A tyrosine sits beside a proline in a threonine-rich loop of the target, a DUF3892 domain-containing protein from Lactococcus. The binder is an antibody Fv that meets this loop and the nearby strands. All structures and binding outcomes here are computed, not measured.

Target: MANYQITHIRVSDNNATSTEKITHVKILANDPAYTVNDIIGLIQQGHQFFYTTTPYQTTKSFIEVATSSLGNKYIRTKANYTTRDNLLSLPRF

Starting design: VH: QVQLVESGGGVVQPGRSLRLSCAASGFTFSRHYMHWVRQAPGKGLEWVAIILYDGIRKYYADSVKGRFTISRDNSKNTLHLQMNSLRAEDTAIYYCARNIDFDDDDQVGPALDVWGQGTTVTVSS VL: QSVLTQPPSVSEAPRQRVTISCSGSSSLIENSNVNWYQQFPGKAPKLLIYYNNKRPSGVSDRFSGSKSGTSASLAISGLQSEDEAYYYCAAGDESRDRYVFGGGTKLTVL

The two are predicted to dock like this:
Amino acid sequence: MANYQITHIRVSDNNATSTEKITHVKILANDPAYTVNDIIGLIQQGHQFFYTTTPYQTTKSFIEVATSSLGNKYIRTKANYTTRDNLLSLPRF
Amino acid sequence: QVQLVESGGGVVQPGRSLRLSCAASGFTFSRHYMHWVRQAPGKGLEWVAIILYDGIRKYYADSVKGRFTISRDNSKNTLHLQMNSLRAEDTAIYYCARNIDFDDDDQVGPALDVWGQGTTVTVSS
Amino acid sequence: QSVLTQPPSVSEAPRQRVTISCSGSSSLIENSNVNWYQQFPGKAPKLLIYYNNKRPSGVSDRFSGSKSGTSASLAISGLQSEDEAYYYCAAGDESRDRYVFGGGTKLTVL
């Protein structure tokens, strides 16, 4: 089972401060964008997704599925377990 | 087979410009970060620049910032280094190098797994 | 002087074991993934060890890497005359957005 690298994010609000606002992602060497719901489904099937914020980072930042206080599913950085993480620093498309 | 071939080296006067090219073959170029590394005569290796797969995010050694520009064309599988305001200390063999593709464990970071044979740049009056 | 410090040269007899050290700050060694490159005279470098202790396909198991604290080591067992080369450690430096090579070590097999 390969680890898939997220390279870009799309947010519903350009001023987003929460990963709850991520709507789409791109995967390395794969031109189609994926909806966050596609990614959630793939994670729940056991696939792994990660990102890096700089080329000098030493370990992968893995993605997990989380549920907001309103019951909506979203993606966030696994090790943080918070809505503030580095995922929002990825390039936008 | 996997291959990187540099070209565009030569002898130039200080203050002039030179553009290096690197042709990649045998692998999916757009999956890899790419680097330039140089080696002055009789000296060790010096990292110059990295460009990420998107062609937008770029990082440079302090010694070349503002003078050199790394770029790539993923449709042609080429990497470039535009070198402006050249100085004598830029004299070196310039290597094109591929960043390793990340595997399935947790580790990431720079590691240069494929190198070209280099192209020589001499800056002298 | 490189911020990654290697001895300028080491030597050892054939069939013996040699280690080459690489020391630096905690950000360059302890908190990074250290790589090793082999370079023969007139040739391009070759990745020998990556991410502290991993060998690329085709690299002999006579070569091994390790890291402890602020020091990394390359070990070469069963030394052969073909091992005479320059050896460079290298690490990413996230704090300064750069990749750093050590000054290099010339290995001589006596």
């Amino acid at each position: 089972m390969a680890n898939y690298q997220i390279t870009h994010i799309r947010v519903s609000d350009n001023n987003a401060t929460s990963t709850e606002k991520i709507t789409h992602v791109k995967i390395l060497a794969n031109d189609p964008a994926y909806t966050v719901n596609d990614i959630i489904g793939l994670i729940q099937q056991g696939h792994q997704f990660f990102y890096t914020t700089t080329p000098y980072q030493t370990t992968k930042s893995f993605i997990e599925v989380a549920t907001s206080s309103l019951g909506n599913k979203y993606i966030r950085t696994k090790a943080n377990y918070t809505t503030r993480d580095n995922l929002l620093s990825l390039p936008r498309f | 087979q996997v291959q990187l071939v540099e070209s565009g080296g030569g002898v130039v006067q200080p203050g002039r410009s030179l553009r290096l090219s690197c042709a990649a073959s045998g692998f999916t170029f757009s999956r890899h970060y790419m680097h330039w590394v140089r080696q002055a005569p009789g000296k060790g290796l010096e990292w110059v620049a990295i460009i990420l797969y998107d062609g937008i995010r770029k990082y440079y050694a302090d010694s070349v910032k503002g003078r050199f520009t790394i770029s790539r064309d993923n449709s042609k599988n080429t990497l470039h280094l535009q070198m402006n305001s050249l100085r004598a200390e830029d004299t070196a063999i310039y290597y094109c190098a591929r960043n390793i593709d990340f595997d399935d464990d947790d580790q990431v970071g720079p590691a240069l797994d494929v190198w070209g044979q280099g192209t020589t740049v001499t800056v002298s009056s | 002087q490189s911020v990654l410090t290697q001895p300028p040269s080491v030597s050892e007899a054939p069939r013996q074991r040699v280690t080459i050290s690489c020391s630096g700050s905690s950000s360059l060694i302890e908190n990074s993934n250290v790589n090793w490159y082999q370079q023969f005279p007139g040739k391009a470098p070759k990745l020998l060890i990556y991410y502290n202790n991993k060998r690329p396909s085709g690299v002999s198991d006579r070569f091994s890497g390790s890291k402890s604290g602020t020091s990394a080591s390359l070990a070469i067992s069963g030394l052969q005359s073909e091992d005479e080369a320059y050896y460079y450690c290298a690490a990413g430096d996230e704090s300064r957005d750069r990749y750093v090579f050590g000054g290099g070590t010339k290995l001589t097999v006596l």

Numbering runs sequentially along each chain. Antibody residues carry VH or VL, and all others are the target's. Each variant is built on the current lead, initially the starting design.

## Variant 1

The swaps are VH I50V, Q107T and P110S. VH Ile50 rests on Pro55, VH Gln107 grazes Thr58 and Lys60, and VH Pro110 lies against Pro55 and Tyr56. For this variant, the predicted strength of binding shrinks.

The serine hydrogen-bonds to Pro55's backbone, but the proline's packing is gone, as are hydrogen bonds to Asn3, Gln57 and Thr58. Losing the rigid ring may loosen CDR-H3.

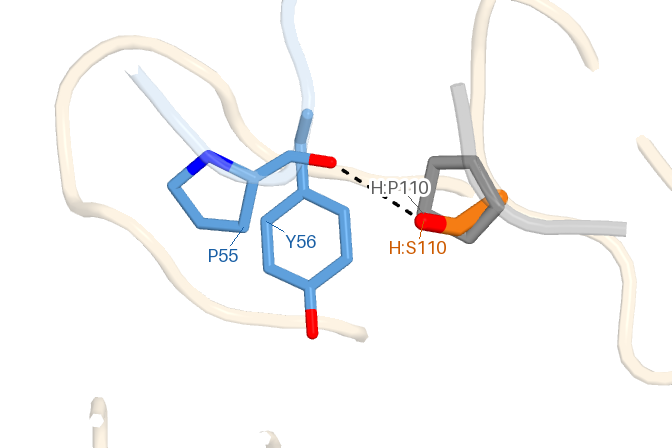
VH P110S beside Pro55 and Tyr56, with the old side chain gray, the new one orange and target residues blue. The close-ups each come from a single predicted structure, whose polar contacts are dashed; a bond that most other predictions lack is treated as absent in the text.

## Variant 2

VH S30K replaces a serine that skims Leu28, and VL D97E lengthens a residue that lies against Tyr56 and hydrogen-bonds to it through the backbone. Placed in the lead, the pair favorably shifts predicted binding and is carried forward.

VL Glu97 keeps both contacts, while VH Lys30 forms a salt bridge with Asp31. That charge pair is the likelier source of the gain.

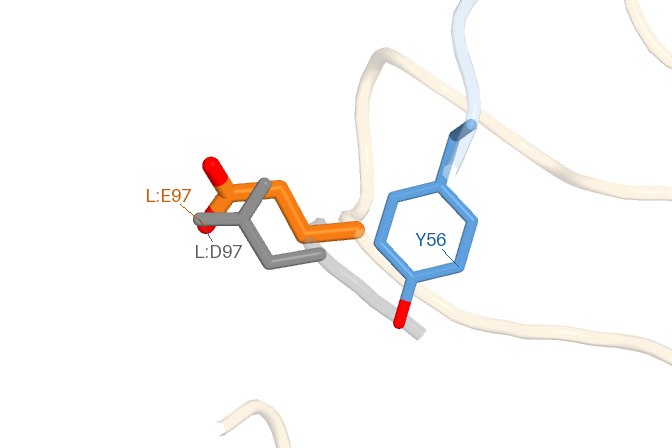
VL D97E beside Tyr56.

## Variant 3

Next come VH I56E, R57Q and N99D. Of the old residues, only VH Arg57 reaches the target, brushing Thr53 and Pro91. The substitutions enhance predicted affinity, and all three join the lead.

The new acids make no steady contact, and VH Gln57 only grazes Pro91. Packing shifts elsewhere, with gains at Asn3, Pro55 and Thr58 and losses at Thr52 and Tyr56. The added negative charge may help, but the contacts give no clear explanation.

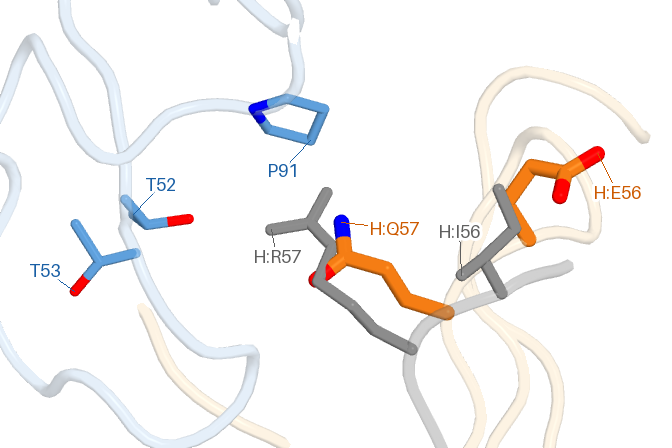
VH R57Q and I56E with Thr52, Thr53 and Pro91.

## Variant 4

VH K30S removes the lysine that touches Ala29 and pairs with Asp31, while VL R98S shortens an arginine at the fringe of Tyr56. According to the prediction, these swaps make the binder worse at holding the target.

VL Ser98 still grazes Tyr56, but VH Ser30 only skims Leu28. The lost salt bridge is the probable cause.

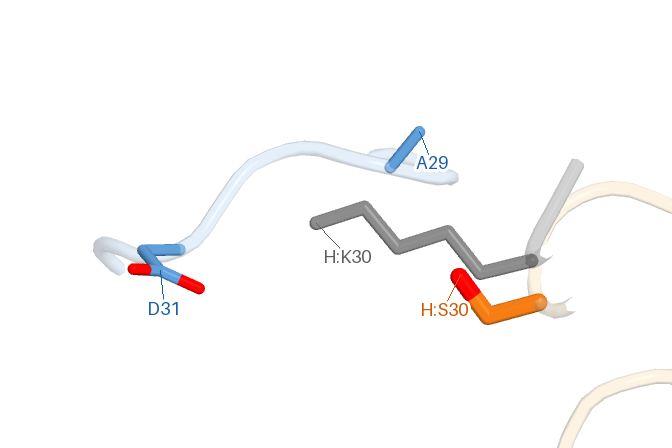
VH K30S near Ala29 and Asp31.

## Variant 5

VH D105Y changes a residue whose backbone hydrogen-bonds to Lys60. If you make this swap, predicted binding goes down.

The hydrogen bond survives, so the contacts do not explain the drop. A small acid may simply suit the loop near Lys60 better than an aromatic ring.

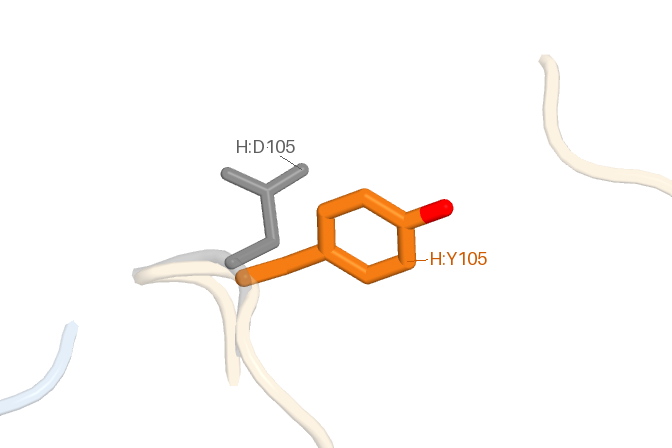
VH D105Y, with no target residue close enough to draw.

## Variant 6

VL G92R puts a long side chain where glycine scarcely meets Tyr56. The computed strength of binding shrinks.

The arginine packs against Tyr56 and hydrogen-bonds to its backbone. However, VL Glu94 loses its hydrogen bond to Thr54, VH Pro110 leaves Pro55, and VL Asn33 stops packing against Thr58. The newcomer seems to disturb more than it adds.

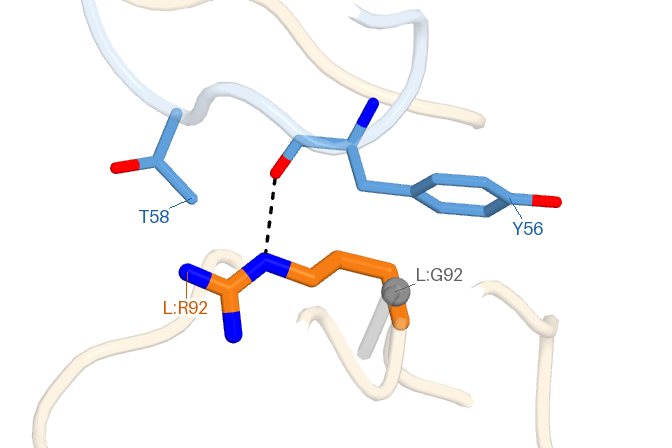
VL G92R with Tyr56 and Thr58.

## Variant 7

The swaps are VH L52Y, VH D105E and VL N33D. VH Leu52 covers Pro55, VH Asp105 bonds to Lys60, and VL Asn33 touches Thr58 and hydrogen-bonds to its backbone. Together they shift predicted binding very unfavorably.

The VH replacements keep their partners, but VL Asp33 loses the hydrogen bond, perhaps because aspartate lacks the amide donor. VH Asp106 also releases Lys60 and Phe62, and new contacts elsewhere apparently cannot compensate.

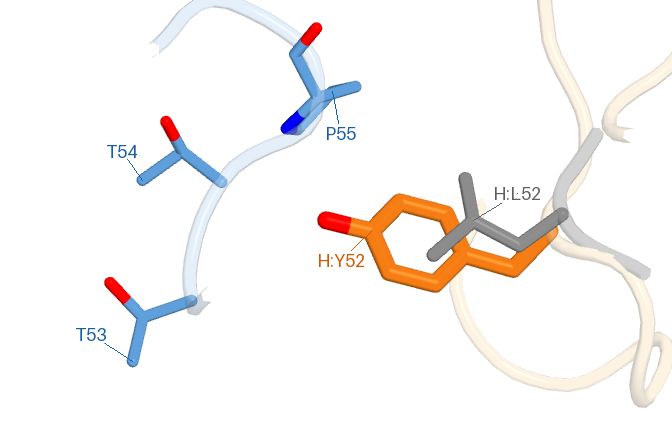
VH L52Y beside Thr53, Thr54 and Pro55.

## Variant 8

VL R98E reverses the charge of the arginine bordering Tyr56. The substitution is roughly neutral with respect to predicted affinity, and the lead stands.

Glutamate makes the same glancing contact. This tolerance strengthens the inference that variant 4 suffers from losing VH Lys30.

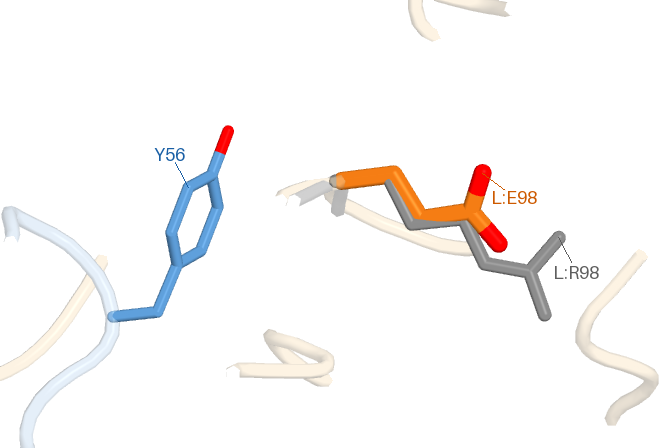
VL R98E near Tyr56.

## Variant 9

This variant combines VH Y53L, VH F102W and VL Y99H. VH Tyr53 lies on Thr7 and Leu28, VH Phe102 on Asn3, Gln5 and Phe50, and VL Tyr99 brushes Tyr56. According to the prediction, the binder becomes much worse at holding the target.

VH Leu53 keeps both contacts and VL His99 packs against Tyr56, but VH Trp102 finds no steady partner, and VH Pro110 leaves Pro55 and Tyr56. Tryptophan may be too large for the site, though its effect is not isolated.

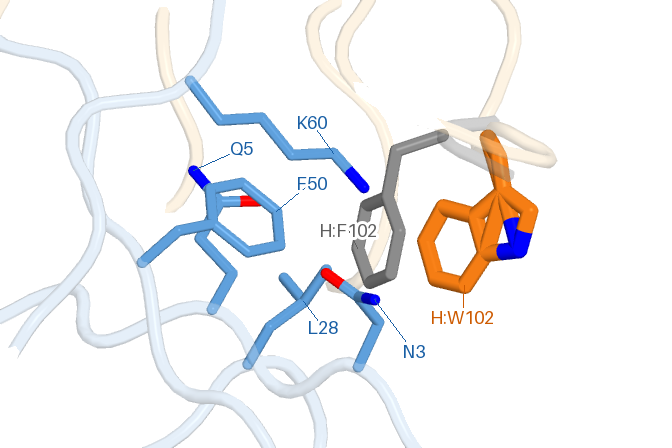
VH F102W with Asn3, Gln5, Leu28, Phe50 and Lys60.

## Variant 10

VH F102I changes the same phenylalanine. With it come VH G109A, at a glycine bonded backbone to backbone with Gln57, and VL E94D, at a glutamate that hydrogen-bonds to Thr54 and touches Tyr56. If you make these swaps, predicted binding goes down sharply.

VL Asp94 keeps its contacts and adds a salt bridge with Arg84. Yet VH Ile102 retains only Phe50, and VH Ala109 loses the backbone bond. The strand surface probably prefers a flat ring, and the loop may need glycine's flexibility.

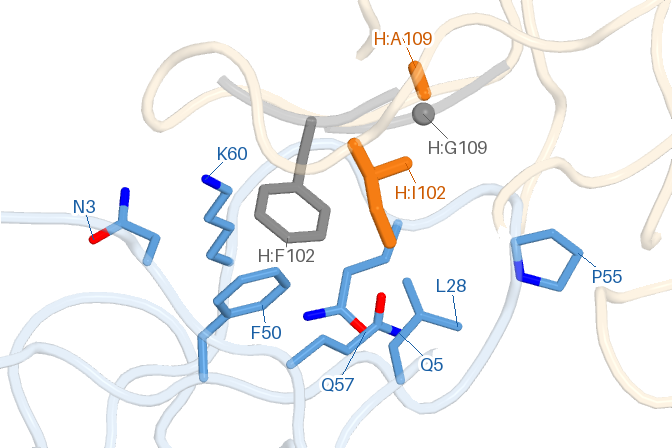
VH F102I and G109A with Asn3, Gln5, Phe50, Pro55 and Gln57.

## Variant 11

The swaps are VH D104F, VH V108I and VL S32F. VH Asp104 grazes Asn3 and Lys60, VL Ser32 grazes Thr58, and VH Val108 lies along Thr58 to Lys60, with a backbone bond to Thr58. The predicted strength of binding shrinks greatly.

VH Ile108 additionally reaches Phe50 and Thr52, while both phenylalanines stay peripheral. Exposed hydrophobic rings or crowding by isoleucine could be costly, but the contacts do not settle the cause.

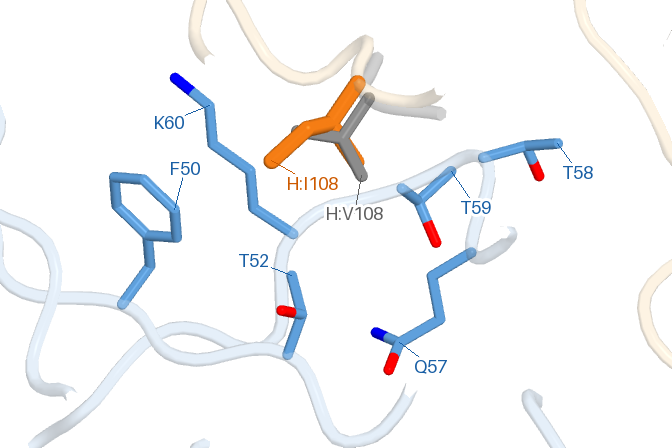
VH V108I among Phe50, Thr52 and Gln57 to Lys60.

## Variant 12

VL S32T adds a methyl group to the serine skirting Thr58. Placed in the lead, it leaves predicted binding about where it was and is not kept.

Threonine remains marginal, although VL Asn33 stops packing against Thr58. This edge appears to tolerate either small polar residue.

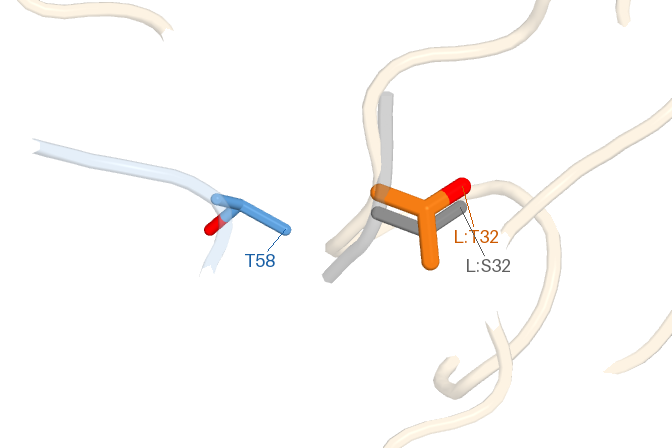
VL S32T near Thr58.

## Variant 13

VH Y53E replaces the ring lying on Thr7 and Leu28 with an acid. The substitution enhances predicted affinity and enters the lead.

Glutamate keeps both contacts, while VH Tyr33 gains a hydrogen bond to Gln5 and VH Asp54 packs against His8. A slimmer, polar side chain may let these neighbors settle closer.

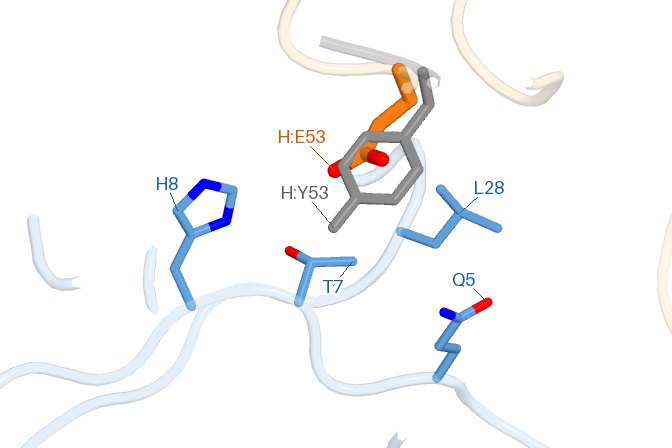
VH Y53E with Gln5, Thr7, His8 and Leu28.

## Variant 14

Here VH I50F joins VL G92H and E94Q. VH Ile50 touches Pro55, VL Gly92 borders Tyr56, and VL Glu94 now engages Thr54, Tyr56 and Arg84. According to the prediction, the binder becomes far worse at holding the target.

No reliable bound arrangement emerges, so new contacts cannot be read. Added bulk around Pro55 and Tyr56 and the loss of the charge facing Arg84 are both plausible causes.

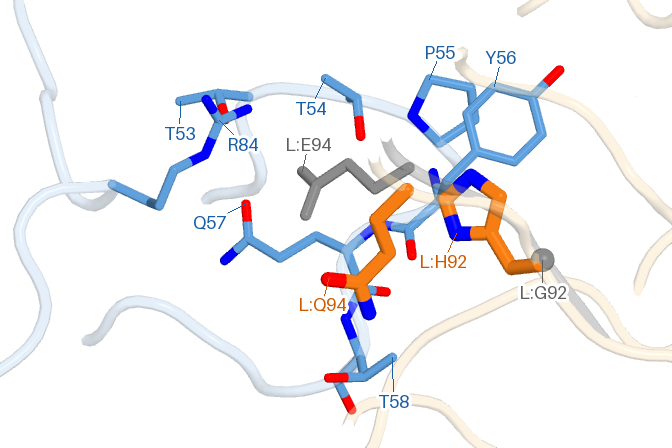
VL E94Q and G92H overlaid on the lead's pose, with Thr53 to Thr58 and Arg84.

## Variant 15

VL Y99R replaces the tyrosine that lightly touches Tyr56. If you make this swap, predicted binding goes down steeply.

The position of the binder is again uncertain. Since the old contact is so light, the ring may matter mainly by supporting the antibody's own loops.

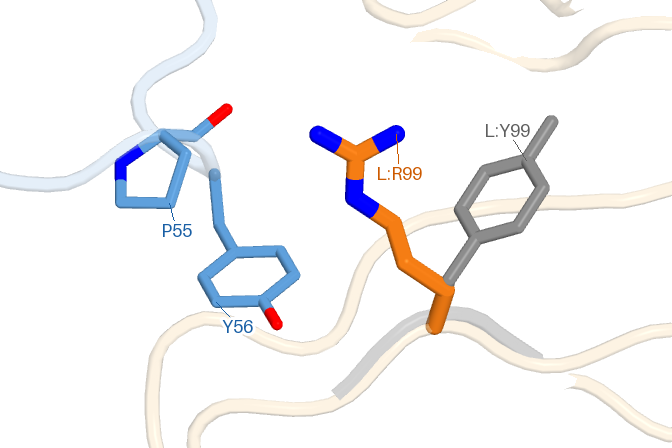
VL Y99R overlaid on the lead's pose, near Pro55 and Tyr56.

## Variant 16

VH Y59E changes a ring spanning Pro55 and Tyr56, and VL E94K reverses the charge paired with Arg84. For this variant, the predicted strength of binding shrinks dramatically.

VH Glu59 merely brushes Tyr56. VL Lys94 still packs there but loses Thr54 and Arg84. Lost ring packing and repulsion from the arginine probably both contribute.

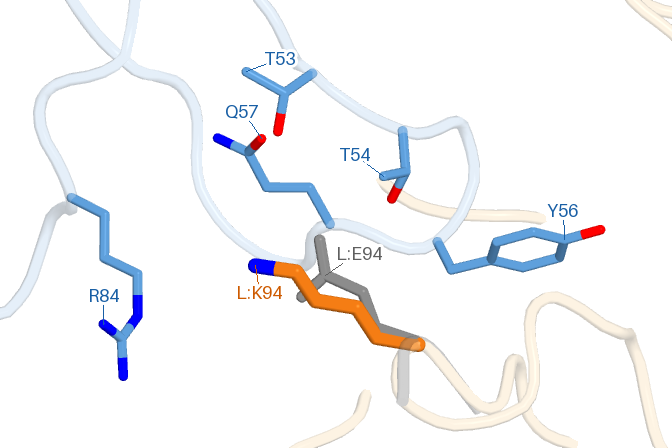
VL E94K with Thr53, Thr54, Tyr56, Gln57 and Arg84.

## What the target favors

The best design is variant 13, carrying VH S30K, Y53E, I56E, R57Q and N99D with VL D97E. It is predicted to bind far better than the start, through a confidently modelled interface.

Final design: VH: QVQLVESGGGVVQPGRSLRLSCAASGFTFKRHYMHWVRQAPGKGLEWVAIILEDGEQKYYADSVKGRFTISRDNSKNTLHLQMNSLRAEDTAIYYCARDIDFDDDDQVGPALDVWGQGTTVTVSS VL: QSVLTQPPSVSEAPRQRVTISCSGSSSLIENSNVNWYQQFPGKAPKLLIYYNNKRPSGVSDRFSGSKSGTSASLAISGLQSEDEAYYYCAAGDESRERYVFGGGTKLTVL

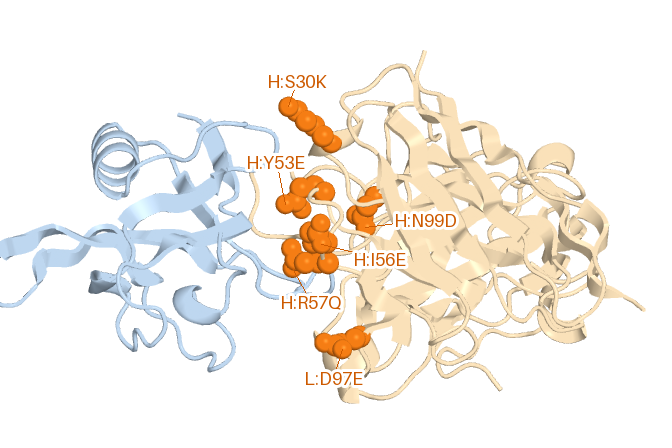
The final complex, with the target pale blue, the binder pale orange and side chains that differ from the start as orange spheres.

The predictions favor a close fit around Pro55 and Tyr56, supplied by VH Tyr33, Ile50, Leu52, Tyr59 and Pro110, with VL Gly92 left small and VL Tyr99 aromatic. They favor preserving the backbone hydrogen bonds from CDR-H3 to Gln57, Thr58 and Lys60, with VH Asp105, Val108 and Gly109 unchanged, and an amide at VL 33.

On the strands, the best models use VH Phe102 against Phe50 and VH Glu53 beside Thr7. Charges are complementary, with VH Lys30 facing Asp31 and VL Glu94 facing Arg84. Several of these preferences are inferred from combined swaps. The predictions argue against extra bulk near the central loop, hydrophobic rings at the rim, and new contacts that cost established hydrogen bonds.